# Substitutions in a minibinder against a Corallococcus protein

The target is a nuclear transport factor 2 family protein from Corallococcus.

Target sequence: MNDIRLTVEAFLQWWSSPKDFPAFSTRFAPGFSYRQEPDGMSDEDAVWFHEEKVPWTGLKVVEQEIAGNTASLVLEGDDPVTLLRMRASLKLMIQGAQVVSVSERIKILD

Starting binder: MTPLEEKEEKAVGNIEEPMEELQKETGISKEEVEELMEKAMTDPGFVTKFMDKVEEKVPDPEKVEKIKPLMFLIVQLIKVAALFAEKAKE

Here is the predicted structure of the unmutated complex.
């Protein structure tokens, strides 16, 4: 029960509702990587996009696994812009209290 | 038209309108908007640099605030198209 679990929870708060947690942007490590798939948008542009978009509604954490310095998350929610149900598969690498990398894959659900 | 193509059309709408409005509001050429569409996904930091260029060209902060949603909408539509392209492979 230590800093990696707390950092994952802070990331989830920011990811779910970025405008309510603007200070989280300082938790990305210098030289961090962030990649959004399938489109390929990355790093500061990916963070910018995520912070500017309309957040999904009804967000649920479907899976969460923390192993060493990594976390794997599966989230599902409704995108109010497209009116589609979505799944995000996220893999985080964390060092100390900072996020070193994010791999994010978005998929349309049936 | 397939059911998937119908869902995409409803979700994406008409990308031409925000592209034309961005050109009108900024004086940026069609070619520069097309460059945004090509490089937003492939060039790290391109969107951020593009926004800096807009702020240099358009000194009126009220006008910049009108332009930002147009840029965001264009990027969003490209990303939605990528989601549908992946869905179509299933």
């Amino acid at each position: 029960m230590n800093d990696i679990r707390l950092t994952v929870e802070a990331f989830l708060q920011w990811w779910s509702s970025p405008k309510d947690f603007p200070a989280f942007s300082t938790r990305f490590a210098p030289g961090f990587s962030y990649r959004q798939e399938p489109d390929g948008m990355s790093d500061e542009d990916a963070v910018w996009f995520h912070e500017e978009k309309v957040p999904w509604t009804g967000l649920k954490v479907v899976e969460q696994e923390i192993a060493g310095n990594t976390a794997s998350l599966v989230l599902e929610g409704d995108d109010p812009v497209t009116l589609l149900r979505m799944r995000a598969s996220l893999k985080l690498m964390i060092q100390g209290a900072q996020v070193v990398s994010v791999s994010e894959r978005i998929k349309i659900l049936d | 038209m397939t059911p998937l193509e119908e869902k995409e059309e409803k979700a994406v709408g008409n990308i031409e309108e925000p592209m034309e409005e961005l050109q009108k509001e900024t004086g940026i050429s069609k070619e520069e908007v097309e460059e945004l569409m090509e490089k937003a996904m492939t060039d790290p930091g391109f969107v951020t640099k593009f926004m800096d260029k807009v702020e240099e060209k358009v000194p009126d902060p009220e006008k910049v605030e009108k332009i930002k949603p147009l840029m965001f909408l264009i990027v969003q539509l490209i990303k939605v198209a990528a989601l549908f392209a992946e869905k179509a492979k299933e």

All structures here are computed, and effects on binding are judged by a model's score for the interface, not by experiment.

## Helix 1 and the approach to helix 3

With A11→S in the binder's first helix, predicted binding is unchanged. Serine rests against target T82 just as alanine does, so the added hydroxyl seems to offer little. The starting design remains the parent, the best design so far and the basis for each new variant.

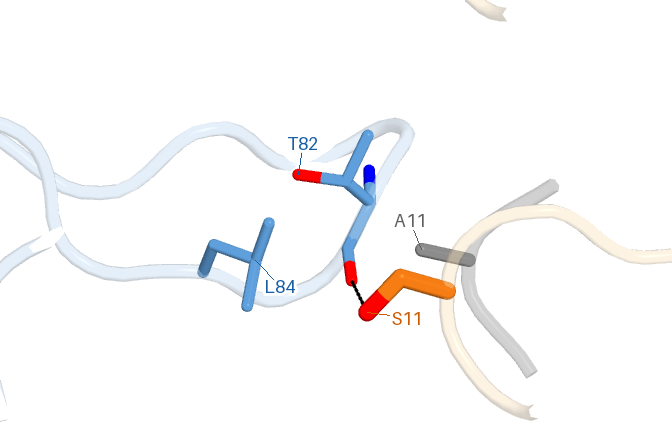
A11→S near target T82 and L84, with the old side chain gray, the new one orange and target residues blue. Throughout, dashed lines are the polar contacts of just the one model drawn; the text follows the consensus of the predictions, so the two can differ.

V47→I, in helix 3, is predicted to boost binding and becomes the parent. Valine touches target M41, D45 and W48 and makes a backbone hydrogen bond to D45, while the larger isoleucine keeps only W48. These contacts do not explain the gain.

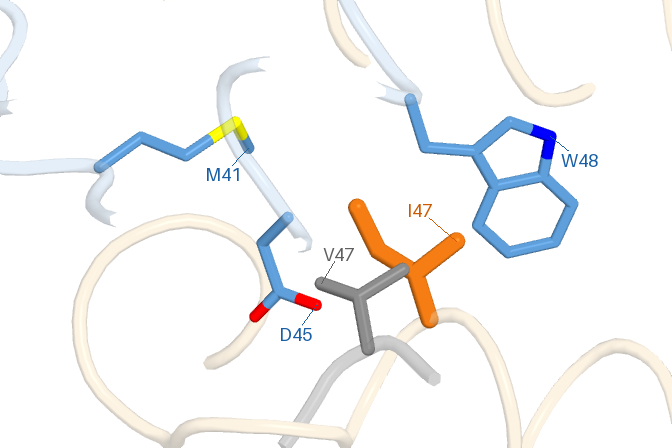
V47→I beside target M41, D45 and W48.

Combining P18→K in helix 1 with the reversal I47→V is superior by the score, and both carry forward. Valine regains target D45, as does binder T48, while K18 only grazes target P80 and V81. This variant outranks the start yet differs from it only at position 18, which points to the lysine. Removing a proline may steady the helix.

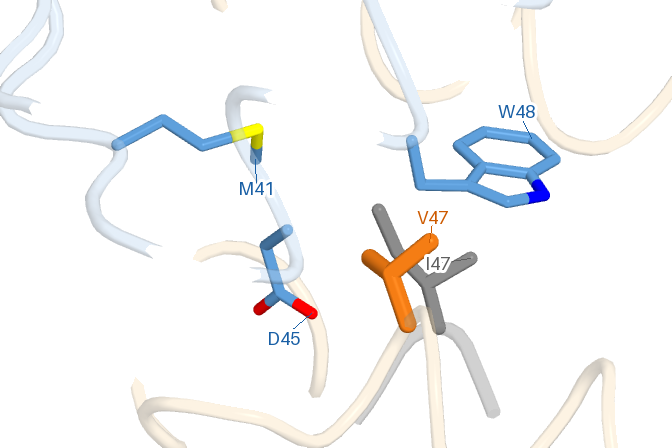
I47→V beside target M41, D45 and W48.

P44→L, in the loop before helix 3, reduces predicted binding. Proline only brushes target D45 and leucine has no lasting contact, but neighboring binder G45 loses its backbone hydrogen bond to D45. The rigid proline probably helps shape this turn.

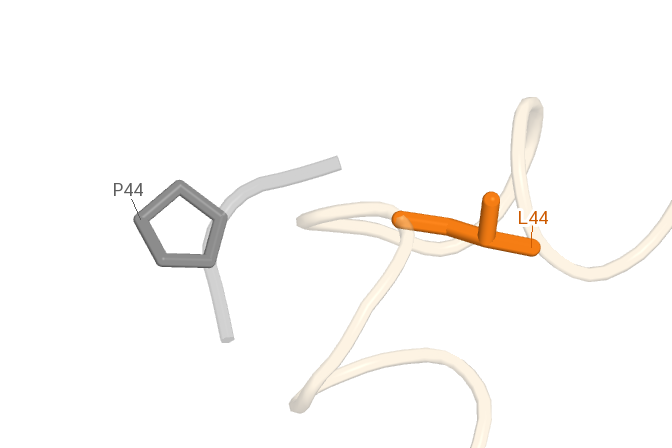
P44→L, with the old binder overlaid on the new pose.

The predicted effect of M51→E in helix 3 is strongly negative. Methionine lies against target W48, whereas glutamate hardly reaches it, and binder V47 loses its hydrogen bond to target D45. A carboxylate is likely a poor substitute for a greasy side chain beside an aromatic ring on an already acidic helix.

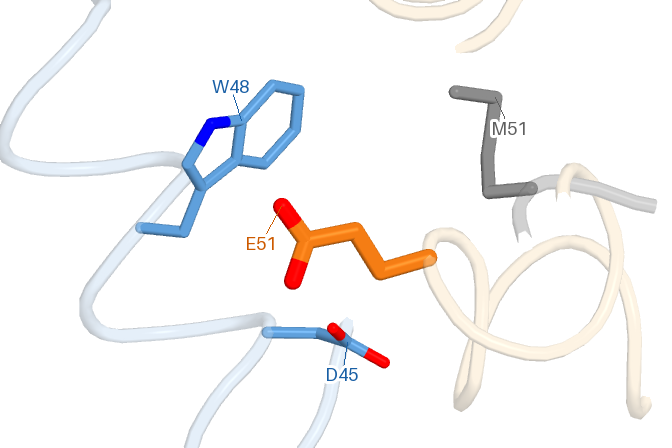
M51→E near target D45 and W48, with the old binder overlaid on the new pose.

## Helix 4 and its neighbors

Together, I15→W in helix 1 and Q76→H in helix 4 are inferior by the score. Tryptophan gives up isoleucine's light contact with target V81 and T82. Histidine keeps target F49, trades T82 for V81 and adds a hydrogen bond to target D79. Even with that bond the pair loses out, and either substitution could be responsible.

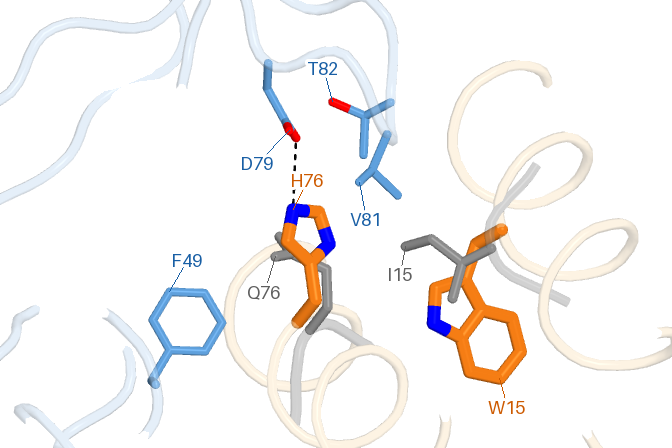
Q76→H and I15→W with target F49, D79, V81 and T82.

K79→Y in helix 4 leaves predicted binding about the same, so the parent keeps its lysine. That lysine hydrogen-bonds to target Q36, forms a salt bridge with D39 and leans on F49. Tyrosine drops the polar links but lies against target F49 and I106, so hydrophobic contact may make up the difference.

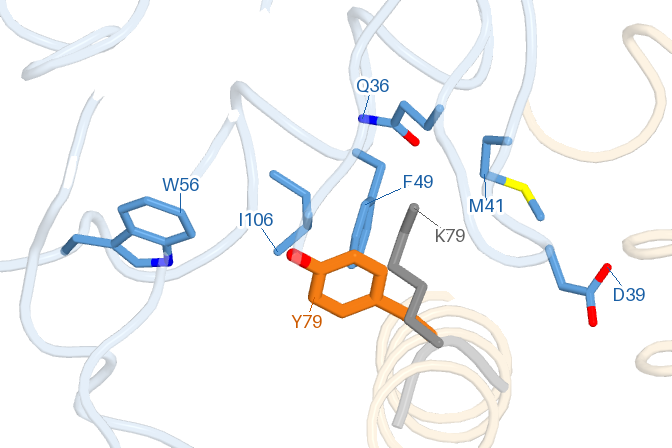
K79→Y among target Q36, D39, M41, F49, W56 and I106.

Predicted binding improves with F72→L in helix 4, and this variant becomes the parent. Leucine retains target F49, E52 and K53 and exchanges V81 for W48, while binder I15 and Q76 settle against target V81. The smaller side chain may fit more comfortably beside the target's two aromatic rings.

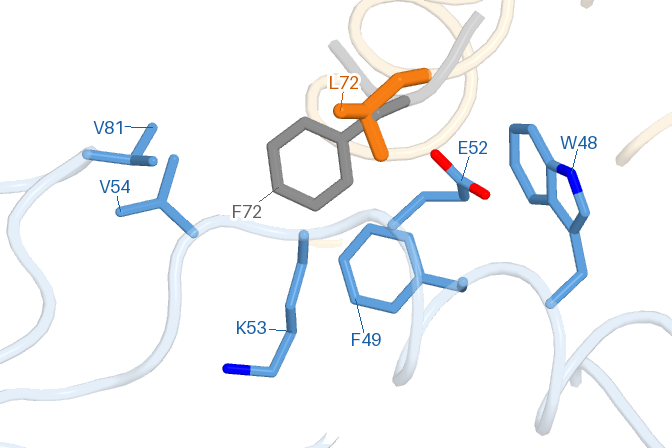
F72→L with target W48, F49, E52, K53, V54 and V81.

## Around helices 1 and 3 and the end of helix 4

The helix 1 pair E17→D and K24→E makes no real difference to the score and is not kept. Neither position has a stable target contact before or after, which probably explains why even a charge reversal is tolerated.

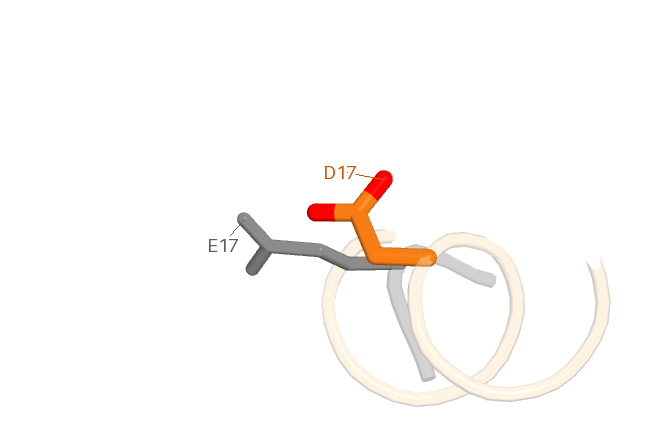
A close-up of E17→D in the binder.

V47→G is predicted to diminish binding sharply. Valine's contacts with target D45 and W48 vanish, the binder shifts, and its G45 and F46 lose their backbone hydrogen bonds to D45. Glycine has no side chain to pack and favors flexibility, so it may loosen the start of helix 3.

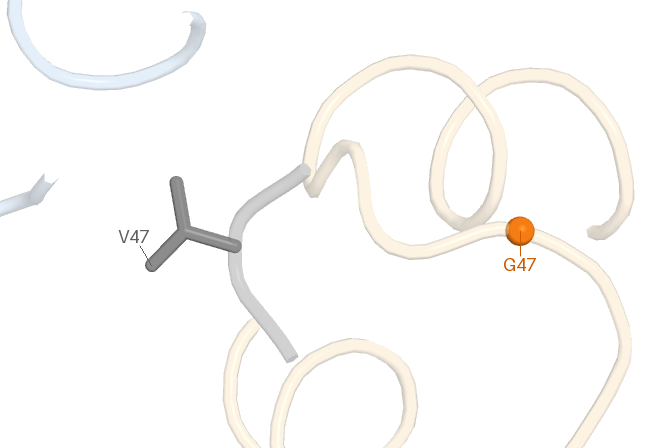
V47→G, with the old binder overlaid on the new pose.

With E86→Y, near the end of helix 4, predicted binding holds level and the parent stays. Both side chains rest on target P38, suggesting that this contact does not need a negative charge.

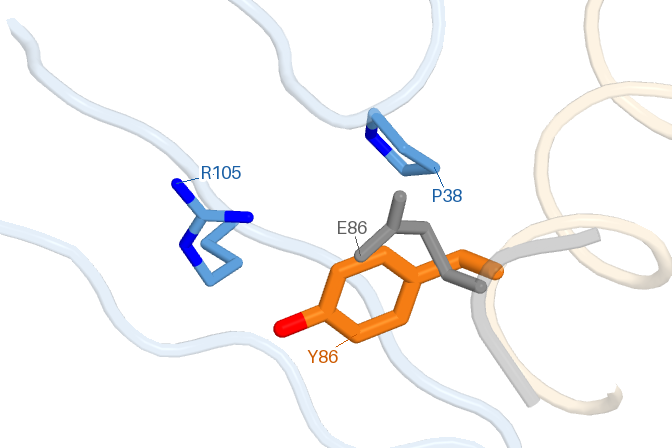
E86→Y near target P38 and R105.

A11→S combined with V47→A is far inferior by the score. Serine loses target T82, and alanine gives up target D45 and W48, merely skimming D39 and M41. A11→S alone was neutral in the starting design, so suspicion falls on position 47, where alanine, like glycine, may be too small.

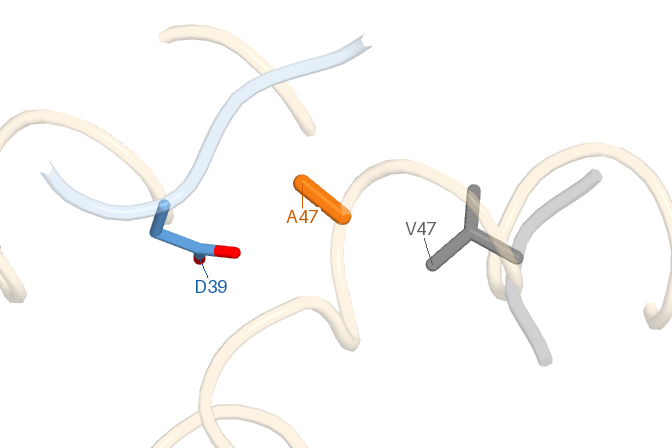
V47→A near target D39, with the old binder overlaid on the new pose.

## Along helix 4

K68→H has a large negative predicted effect. Both residues make only glancing contact with target W48 and E52, so the local contacts do not account for the drop. Farther away, binder A11, I15 and F46 lose their target contacts while others form, hinting at a wider rearrangement.

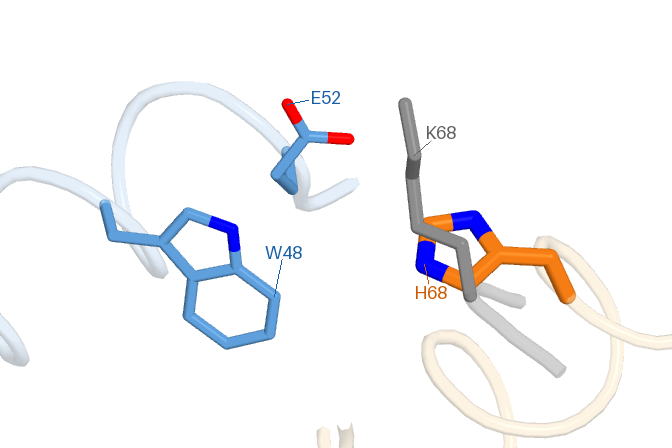
K68→H near target W48 and E52.

Pairing K79→Q with E86→K greatly reduces predicted binding. The binder moves, and glutamine loses the salt bridge to target D39, staying only loosely in touch with Q36 and F49. Binder K86 still meets target P38. Tyrosine managed without the salt bridge, so glutamine may lack its compensating packing, or the new lysine may be repelled by target R105 and K107. The two effects cannot be separated here.

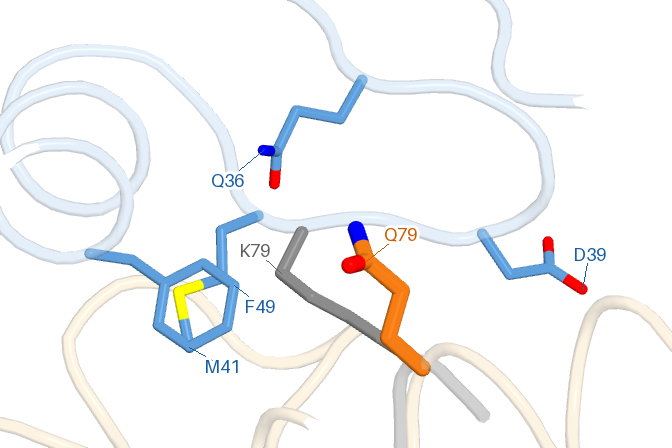
K79→Q with target Q36, D39, M41 and F49.

For L72→R with Q76→L, predicted binding is essentially unchanged, and neither is adopted. Arginine keeps all of leucine's partners and adds hydrogen bonds to the backbone of target F49 and E52. Binder L76 keeps target F49 and V81 and adds T82. Losses elsewhere, including the bond from binder F46 to target D45, may offset these additions.

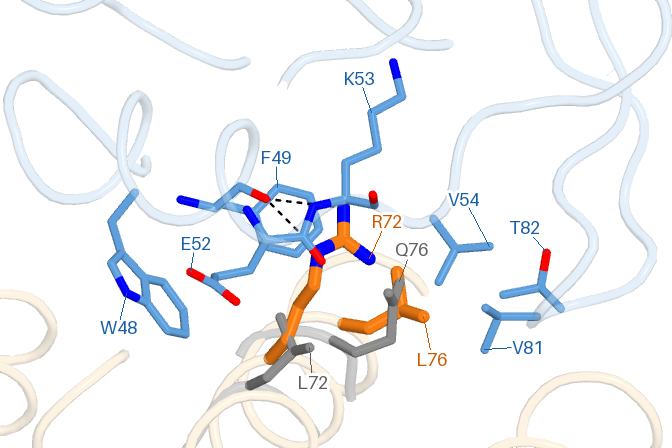
L72→R and Q76→L with target W48, F49, E52, K53, V54, V81 and T82.

F84→V is predicted to weaken binding severely. Phenylalanine sits against target L84 and I108, two hydrophobic strand residues, and valine is plausibly too short to span them. The variant has no reliably predicted pose, so its contacts cannot be read.

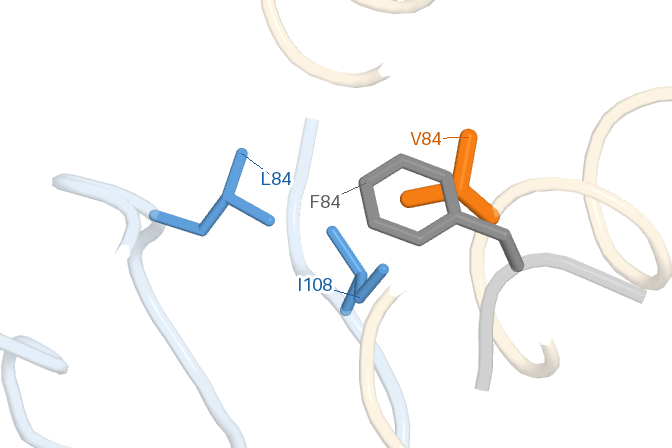
F84→V near target L84 and I108.

V80→I with E86→Q scores about level with the parent and is not carried forward. Isoleucine firms up a faint contact with target T82, and glutamine keeps target P38 while adding a hydrogen bond to the backbone of I106. Binder I15 and L83 lose target V81 and M86, respectively, which may cancel the benefit.

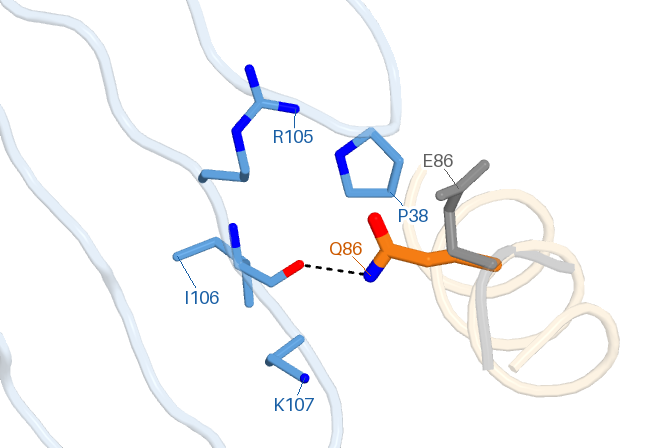
E86→Q with target P38, R105, I106 and K107.

## The whole interface

The best design carries P18→K and F72→L, with V47 as it began. It is far superior to the start by the score, and its interface is predicted with confidence.

Final binder: MTPLEEKEEKAVGNIEEKMEELQKETGISKEEVEELMEKAMTDPGFVTKFMDKVEEKVPDPEKVEKIKPLMLLIVQLIKVAALFAEKAKE

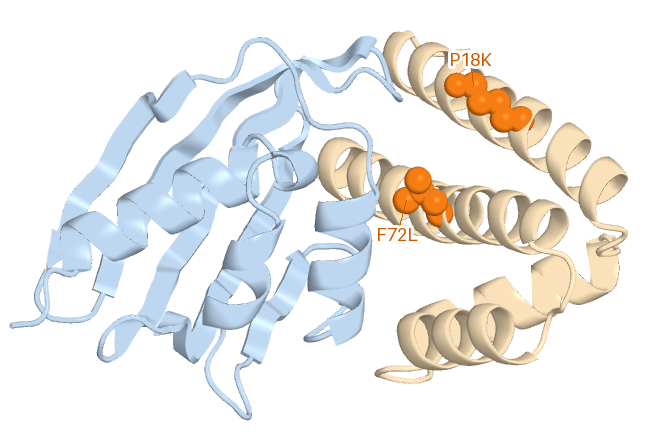
The final complex, with the target pale blue, the binder pale orange and side chains that differ from the start as orange spheres.

The predictions favor a binder that covers two hydrophobic patches. Around target W48 and F49, they favor valine or isoleucine at binder position 47, methionine at 51 and leucine over phenylalanine at 72. On the target's strands, the large ring of binder F84 covers L84 and I108, with binder L83 packed alongside.

Polar contacts border these patches. The backbone of binder residues 45 to 48 grips target D45, apparently helped by binder P44. Binder K79 pairs with target D39, although tyrosine serves about as well. Binder position 18 does better with lysine than proline, while 86 accepts glutamate, tyrosine or, in the pair tested, glutamine.

The predictions argue against shrinking binder V47 or F84, putting an acid at 51, or introducing P44→L or K68→H. The pairs I15→W with Q76→H and K79→Q with E86→K are also disfavored. Extra hydrogen bonds do not guarantee better predicted binding, so each new contact should be weighed against what the rest of the interface gives up.